How does a binder grip a small, acidic protein whose exposed leucines lie among charged side chains? It has to cover the greasy patch without burying a charge that has no partner. That is the problem posed by this helical face of acyl carrier protein from Cryobacterium, and our binder is a nanobody. Every structure and binding outcome here comes from prediction, and none from measurement.

The target sequence: MNEQDARAAVHAAIGQVAPDVDTEDLVETSRLRQDLELDSLDFLRLIETISQATGVDVPERDYTQVSTVKGLVEYVAAHG

The starting nanobody: QVQLQESGGGLVQAGGSLRLSCVASGRTLGNKLMVWFRQAPGKERKFVAAIQRGGTLYAESVKGRFTISRDNAKNTVHLQMNSLKPEDTAVYYCHSFRSRTLPDYWGKGTQVTVSS

Predicted structure:
Amino acid sequence: MNEQDARAAVHAAIGQVAPDVDTEDLVETSRLRQDLELDSLDFLRLIETISQATGVDVPERDYTQVSTVKGLVEYVAAHG
Amino acid sequence: QVQLQESGGGLVQAGGSLRLSCVASGRTLGNKLMVWFRQAPGKERKFVAAIQRGGTLYAESVKGRFTISRDNAKNTVHLQMNSLKPEDTAVYYCHSFRSRTLPDYWGKGTQVTVSS
Repeated sequence: MNEQDARAAVHAAIGQVAPDVDTEDLVETSRLRQDLELDSLDFLRLIETISQATGVDVPERDYTQVSTVKGLVEYVAAHG
Repeated sequence: QVQLQESGGGLVQAGGSLRLSCVASGRTLGNKLMVWFRQAPGKERKFVAAIQRGGTLYAESVKGRFTISRDNAKNTVHLQMNSLKPEDTAVYYCHSFRSRTLPDYWGKGTQVTVSS
């Protein structure tokens, strides 16, 4: 899928998992756990939410590639 | 050192049930995040179920069929697998996250084979 659609899906998923996050103000280099303060279960919930919304699965070995908002958007765009 | 040992795998017919166990040694798991992953032949290791204090999470493909639970007195996490399908055939791994975001502890895995 194109990058704009991937970003929209990722931002929507972040909003569902962490409703206190203002996705309009997200910095793409934001780290999901350190900067958005998602715990490990929130991270897994985010990955599952994206899988359901886009059909893109992130296998465990790729978790390190998706530690930032940008990384997650690029992953979804490349595999969606 | 923390060691995780999975057991309870085996061969079962489709529609059957298995109960996996993951016993930790070396350190008490407490209410920390424990996760089951699985790896089908030729596939990447993927999330199945997670448990921590205050909640559980399931992959959509197993929701309603699998139940994760914890017995802190025995330092053990279980995965009850019902209504098994051939697609559930995989090596199942128990995983314990450390305080950082990266996975640190893995078990050796237990083979589950579901025949049609």

Residues are numbered sequentially along each chain, without an antibody numbering scheme. In the starting model, the binder's L33, V35, F47, Q52, L57 and F97 gather around the target's S40, L41 and L44. Nearby, the binder's framework meets the target's stretch from D57 to Y63. Every edit is made in the binder, and each variant is built on and compared with the best design so far, the incumbent.

Up, down, or flat: predicted binding after Q to N at position 52 and R to G at position 100?

Result: Flat. The shorter amide at 52, in CDR2, still rests against the target's L41. In CDR3, R100 has no stable partner to lose, and glycine only grazes the target's R33 and S40. The binder's L33 picks up L41, but the starting design remains the incumbent.

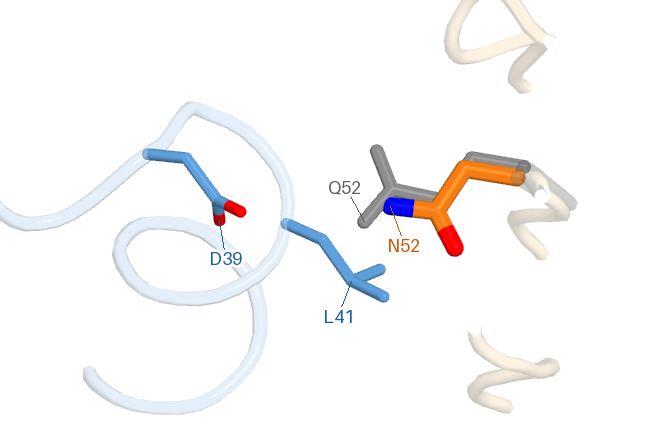
Q to N at position 52 beside the target's D39 and L41, with the old side chain gray, the new one orange and target residues blue. Throughout, dashed lines are the polar contacts of just the one model drawn; the description keeps to bonds found in a majority of the models.

Which direction does predicted affinity move with T to H at position 101 and P to K at position 103?

Result: Nowhere; it stays about level. Neither CDR3 position holds a steady contact before or after, which probably explains the indifference. The edits are not kept.

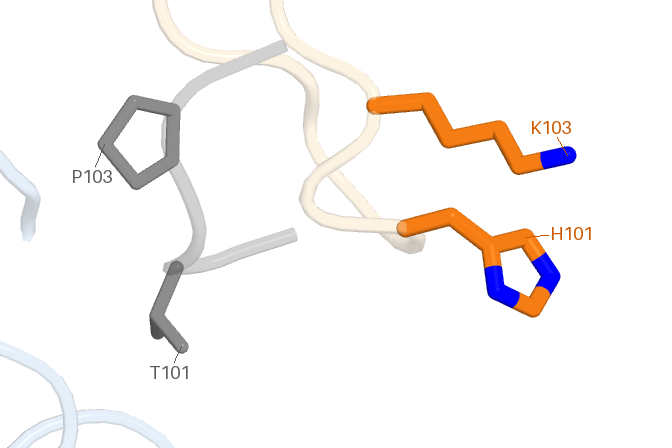
T to H at position 101 and P to K at position 103, with the old binder laid onto the new pose and no target residue close enough to draw.

How does the variant with L to W at position 57 bind compared with the incumbent?

Result: It is predicted to bind more weakly. This CDR2 leucine lies across the target's L41, L44 and R45. With tryptophan, the model finds no reliable arrangement of the complex. Both residues are hydrophobic, so the likely trouble is fitting the large, rigid indole. Leucine stays.

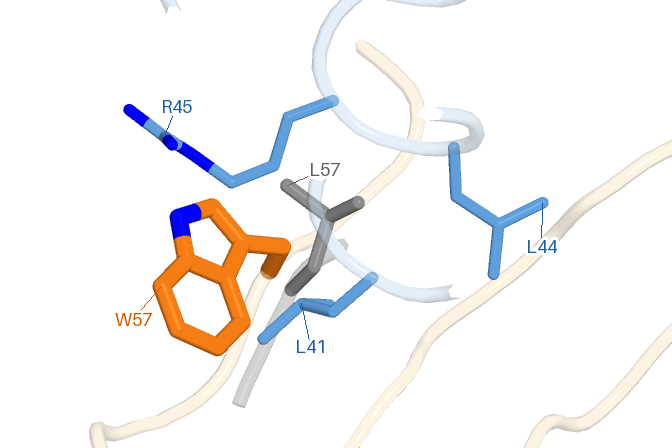
L to W at position 57, with the target's L41, L44 and R45.

Does L to W at position 57, together with T to Y at position 101, leave binding intact?

Result: No, the pair impairs predicted binding. The placement is again uncertain. Tryptophan alone already does harm, and tyrosine at a position that had no steady contact does not rescue it. Both are dropped.

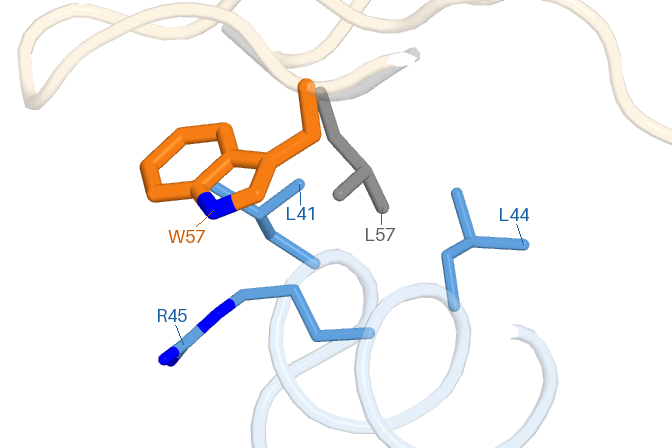
L to W at position 57 in the paired variant, with the target's L41, L44 and R45.

Up, down, or flat: binding after Q to I at position 52 and Y to T at position 58?

Result: Down, in the prediction. In the incumbent, the binder's Q52 leans on the target's L41, and its Y58 brushes the target's E48. The variant has no dependable pose. Losing the amide or losing the ring could be responsible, and neither edit is kept.

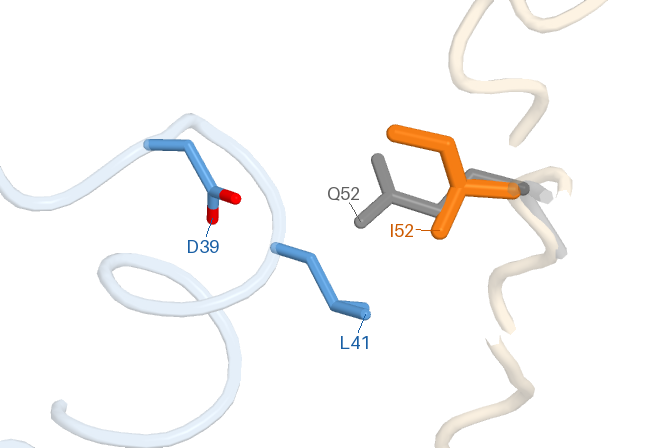
Q to I at position 52, with the target's D39 and L41.

Which direction does computed affinity move with L to I at position 33 and R to E at position 98?

Result: Upward. In CDR1, isoleucine keeps leucine's contact with the target's S40 and adds L41. The binder's F97 gains the target's L44, while its L57 lets go of L41. Position 98, in CDR3, has no steady partner with either charge. Branching nearer the backbone may suit position 33, but the two edits share the credit. This variant becomes the incumbent.

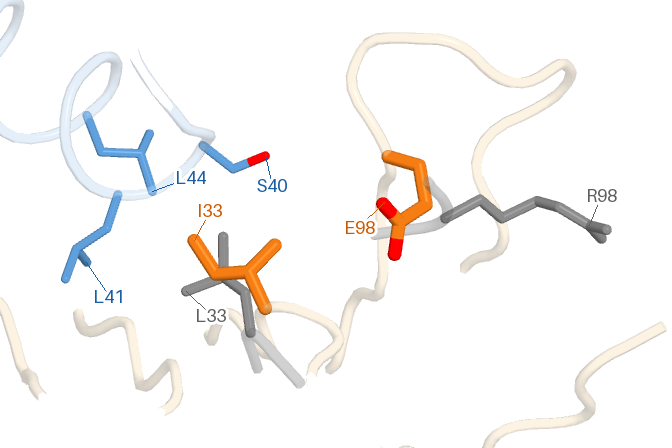
L to I at position 33 and R to E at position 98, with the target's S40, L41 and L44.

How does the variant with L to F at position 57 and F to Y at position 97 compare with the incumbent?

Result: Its modelled binding is weaker. Both original side chains touch the target's L44, and the variant cannot be placed with confidence. A ring at 57 may crowd that leucine, or the new hydroxyl at 97 may sit badly near it. The incumbent stands.

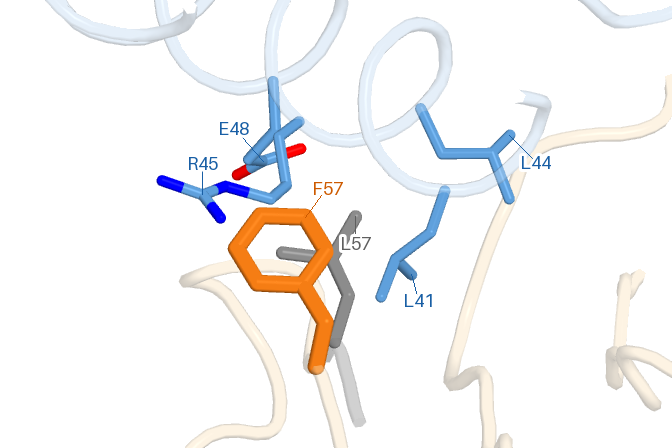
L to F at position 57, with the target's L41, L44, R45 and E48.

Do T to N at position 56 and L to K at position 57 leave binding intact?

Result: No, predicted binding falls sharply. The binder's T56 only skims the target's L41 and R45, whereas its L57 sits against L44 and R45. No trustworthy pose emerges. Lysine would bring a positive charge beside a leucine and an arginine, a plausible cause, though the asparagine may contribute. Both are discarded.

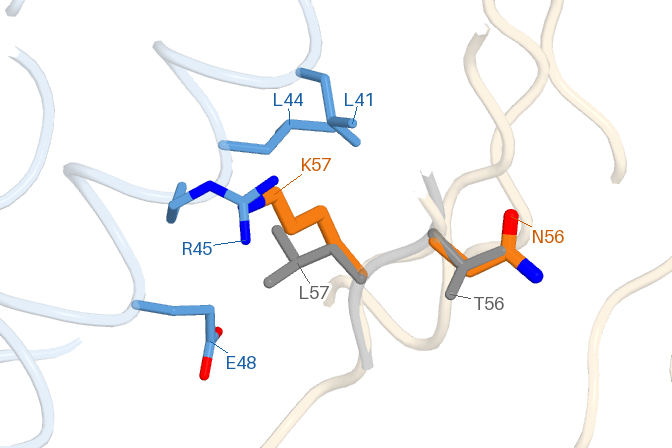
L to K at position 57 and T to N at position 56, laid onto the earlier design's pose near the target's L41, L44, R45 and E48.

Up, down, or flat: predicted binding after I to L at position 33 and Q to L at position 52?

Result: Down. Either residue at 33 touches the target's S40 and L41. At 52, leucine contacts D39 and L41 but cannot make the hydrogen bond that the incumbent's glutamine forms with the L41 backbone. The binder's F97 also loses L44, although its L57 regains L41 and its E60 gains a backbone hydrogen bond with E48. The missing amide may matter, but it is not tested alone. The incumbent is retained.

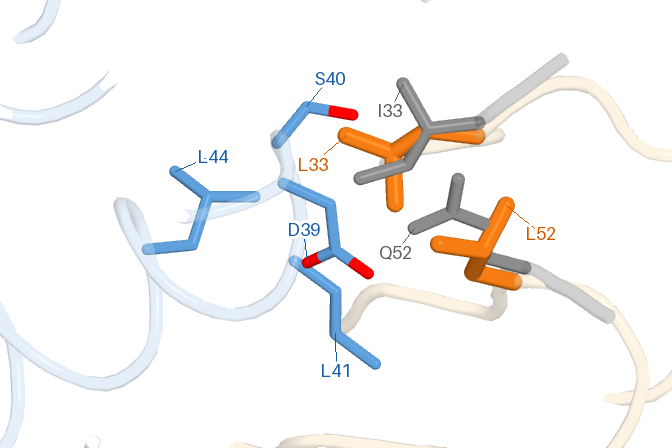
I to L at position 33 and Q to L at position 52, with the target's D39, S40, L41 and L44.

Which direction does predicted affinity move with L to H at position 57 and Y to M at position 58?

Result: Steeply downward. A polar ring replaces the leucine touching the target's L44 and R45, and methionine replaces the tyrosine at the edge of E48. The model no longer settles on a complex. Histidine fits the pattern of rings faring poorly at 57, though methionine may share the blame. Neither stays.

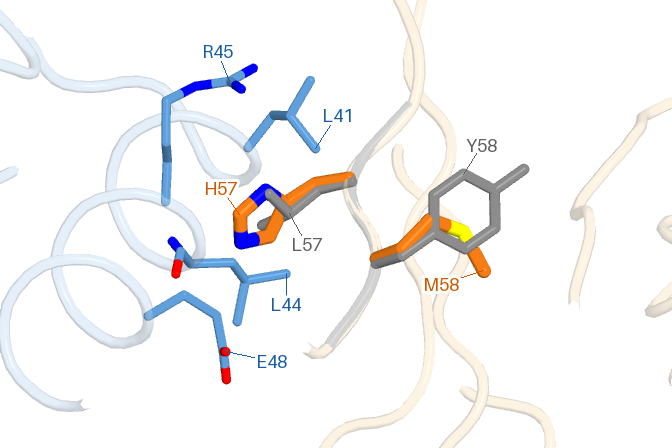
L to H at position 57 and Y to M at position 58, laid onto the earlier design's pose near the target's L41, L44, R45 and E48.

How does the variant with I to H at position 33 and V to T at position 35 bind relative to the incumbent?

Result: It is expected to bind far more weakly. The binder's I33 covers the target's S40 and L41, and its V35 meets L44. Both replacements bring polar atoms toward the leucines, where shedding water would probably go unrewarded. With the pose unresolved, that remains an inference, and the variant is set aside.

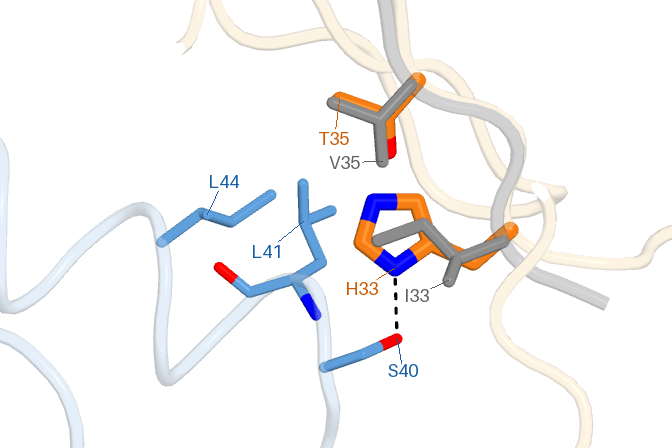
I to H at position 33 and V to T at position 35, with the target's S40, L41 and L44.

Do L to V at position 57 and S to D at position 99 leave binding intact?

Result: Yes, and predicted binding improves. Valine, though smaller, keeps the target's L44 and R45 and recovers L41. The binder's E60 gains a backbone hydrogen bond with the target's E48, at the price of bringing two acids close. Position 99, in CDR3, has no steady contact either way. A compact side chain may let CDR2 seat better, but the aspartate's part is unknown. Both edits enter the new incumbent.

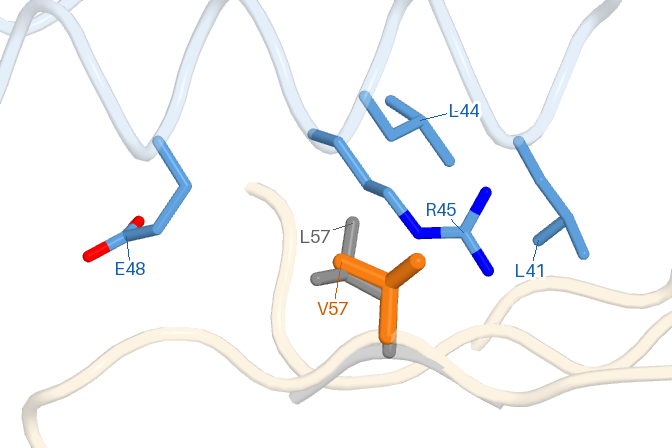
L to V at position 57, with the target's L41, L44, R45 and E48.

Up, down, or flat: computed binding after R to Y at position 100?

Result: Down. Arginine sits near the like charge of the target's R33. Tyrosine removes that repulsion, touches L32, R33, D39, S40 and F43, and hydrogen bonds to the backbone of R33 and L38. The binder's F97 and E98 gain contacts too, while its Q52 loses L41. These contacts do not explain the decline, so a busier interface is no guarantee of a better prediction. Arginine stays.

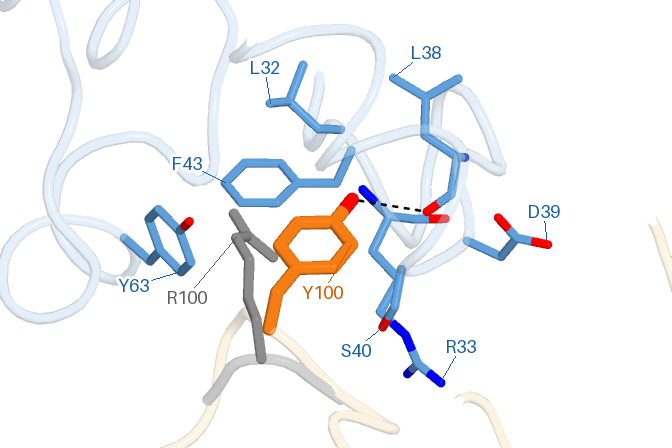
R to Y at position 100, with target residues including R33, L38, D39, S40 and F43.

Which direction does modelled affinity move with I to V at position 33 and A to Y at position 50?

Result: Far downward. Valine trims the side chain covering the target's S40 and L41, while tyrosine greatly enlarges a CDR2 alanine already just touching L41 and L44. No convincing pose remains. Crowding at 50 is plausible, but lost coverage at 33 cannot be excluded. Both are dropped.

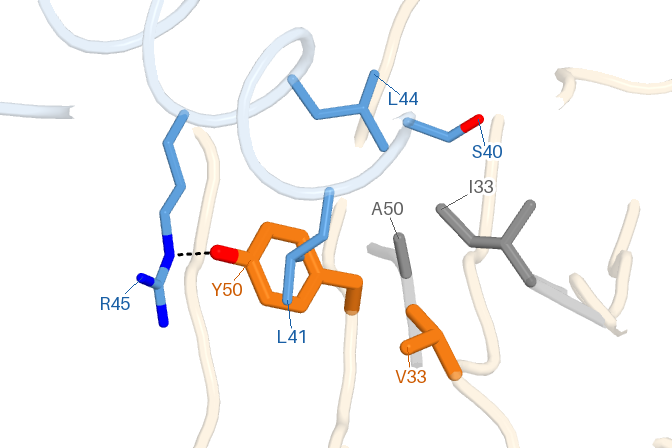
A to Y at position 50 and I to V at position 33, with the target's S40, L41, L44 and R45.

How does the variant with G to P at position 55 compare with the incumbent?

Result: It is predicted to bind less tightly. Proline turns a glancing contact with the target's L41 into a firmer one, but the binder's Q52 loses L41 and its V57 loses L44. Restricting the backbone here may pull the rest of CDR2 out of position. Glycine is kept.

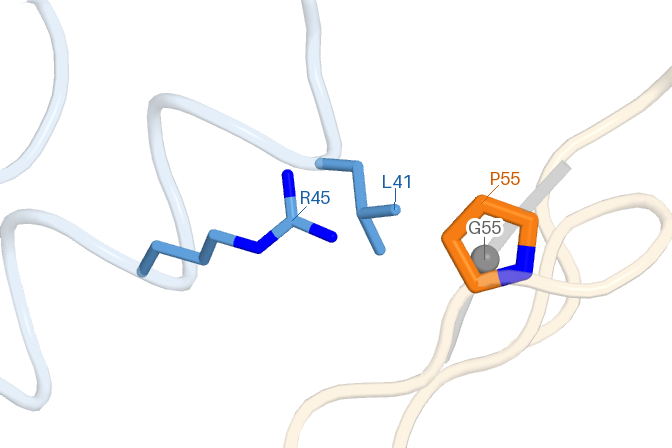
G to P at position 55, with the target's L41 and R45.

Do V to A at position 57 and F to L at position 97 leave binding intact?

Result: Yes, predicted binding is essentially untouched. Alanine holds the target's L41 but gives up L44 and R45. At 97, phenylalanine's contact with S40 gives way to leucine's with L44, which may compensate. With no gain, the incumbent stands.

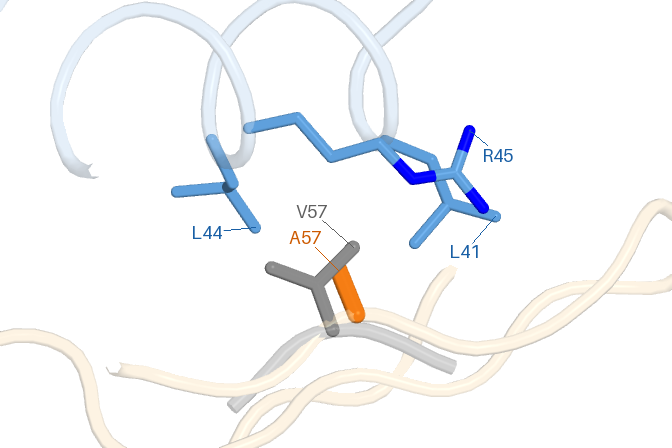
V to A at position 57, with the target's L41, L44 and R45.

Up, down, or flat: binding after V to Y at position 57?

Result: Down, and by a large predicted margin. Valine fits against the target's L41, L44 and R45, whereas tyrosine leaves the docking uncertain. As a lone edit, it strengthens the inference that this spot has too little room for an aromatic ring. Valine remains.

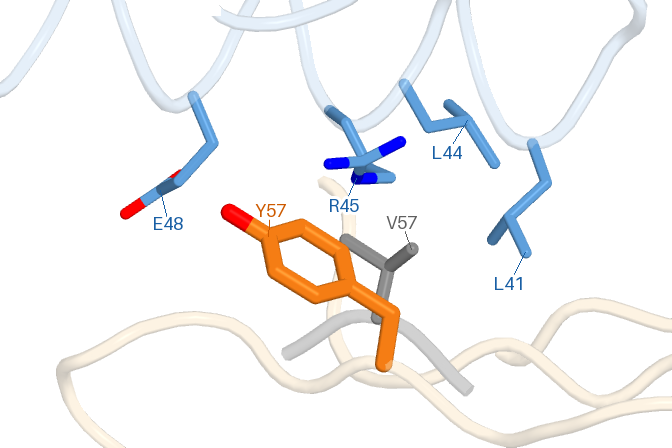
V to Y at position 57, with the target's L41, L44, R45 and E48.

Which direction does predicted affinity move with A to P at position 59?

Result: Upward. Both residues only graze the target's E48, so the contact changes lie elsewhere. The binder's E98 now forms a salt bridge with the target's R33 and a hydrogen bond with S40, and its K46 rests against the target's P59, while its V35 loses L44. Proline may stiffen the end of CDR2 and subtly reseat the nanobody. The edit is kept.

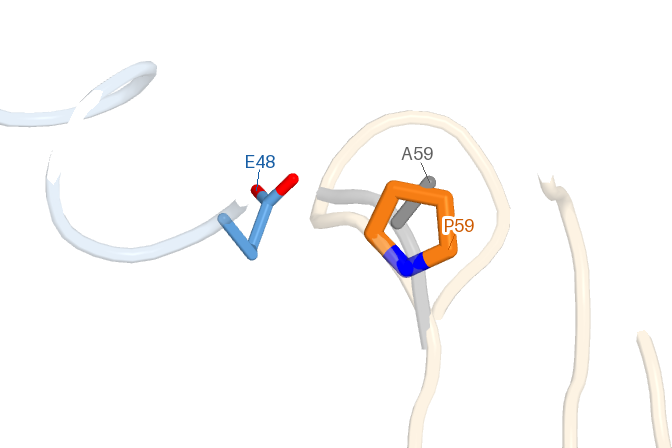
A to P at position 59, with the target's E48.

That variant is the best overall, and it is predicted to bind far better than the start, with a confidently modelled interface. It carries L to I at position 33, L to V at position 57, A to P at position 59, R to E at position 98 and S to D at position 99.

The final sequence: QVQLQESGGGLVQAGGSLRLSCVASGRTLGNKIMVWFRQAPGKERKFVAAIQRGGTVYPESVKGRFTISRDNAKNTVHLQMNSLKPEDTAVYYCHSFEDRTLPDYWGKGTQVTVSS

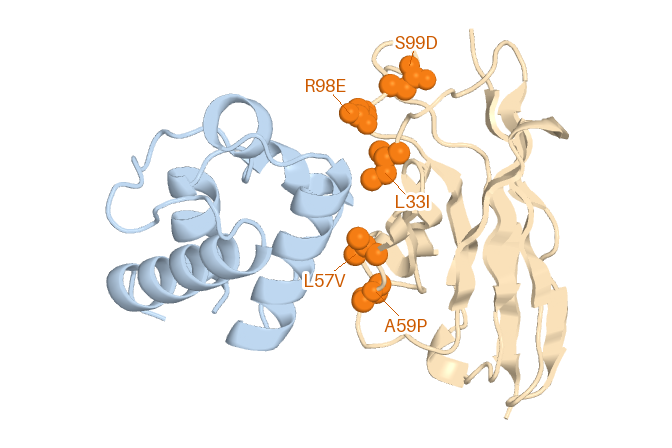
The whole final complex, with the target pale blue, the binder pale orange and side chains that differ from the start as orange spheres.

So what does this target want? The predictions favor close nonpolar coverage of its L41 and L44, supplied by the binder's I33, F47, V57 and F97. Position 57 does best with a modest aliphatic side chain. Around that patch, they favor an amide at 52, glycine at 55 and proline at 59, and the best design places an acid at 98 beside the target's R33 and S40.

The framework, never edited, carries the rest of the modelled interface. The binder's E44, R45 and K46 form salt bridges with the target's R61, E60 and D57, respectively. Its F37 and W106 lie against the target's E60, with F37 also reaching Y63, and its own E60 meets the target's E48 and Q52.

The predictions disfavor aromatic rings at 57, proline at 55 and tyrosine at 100. Less certainly, because those edits come in pairs, they argue against a positive charge at 57, polar groups at 33 and 35, purely hydrophobic residues at 52 and bulk at 50.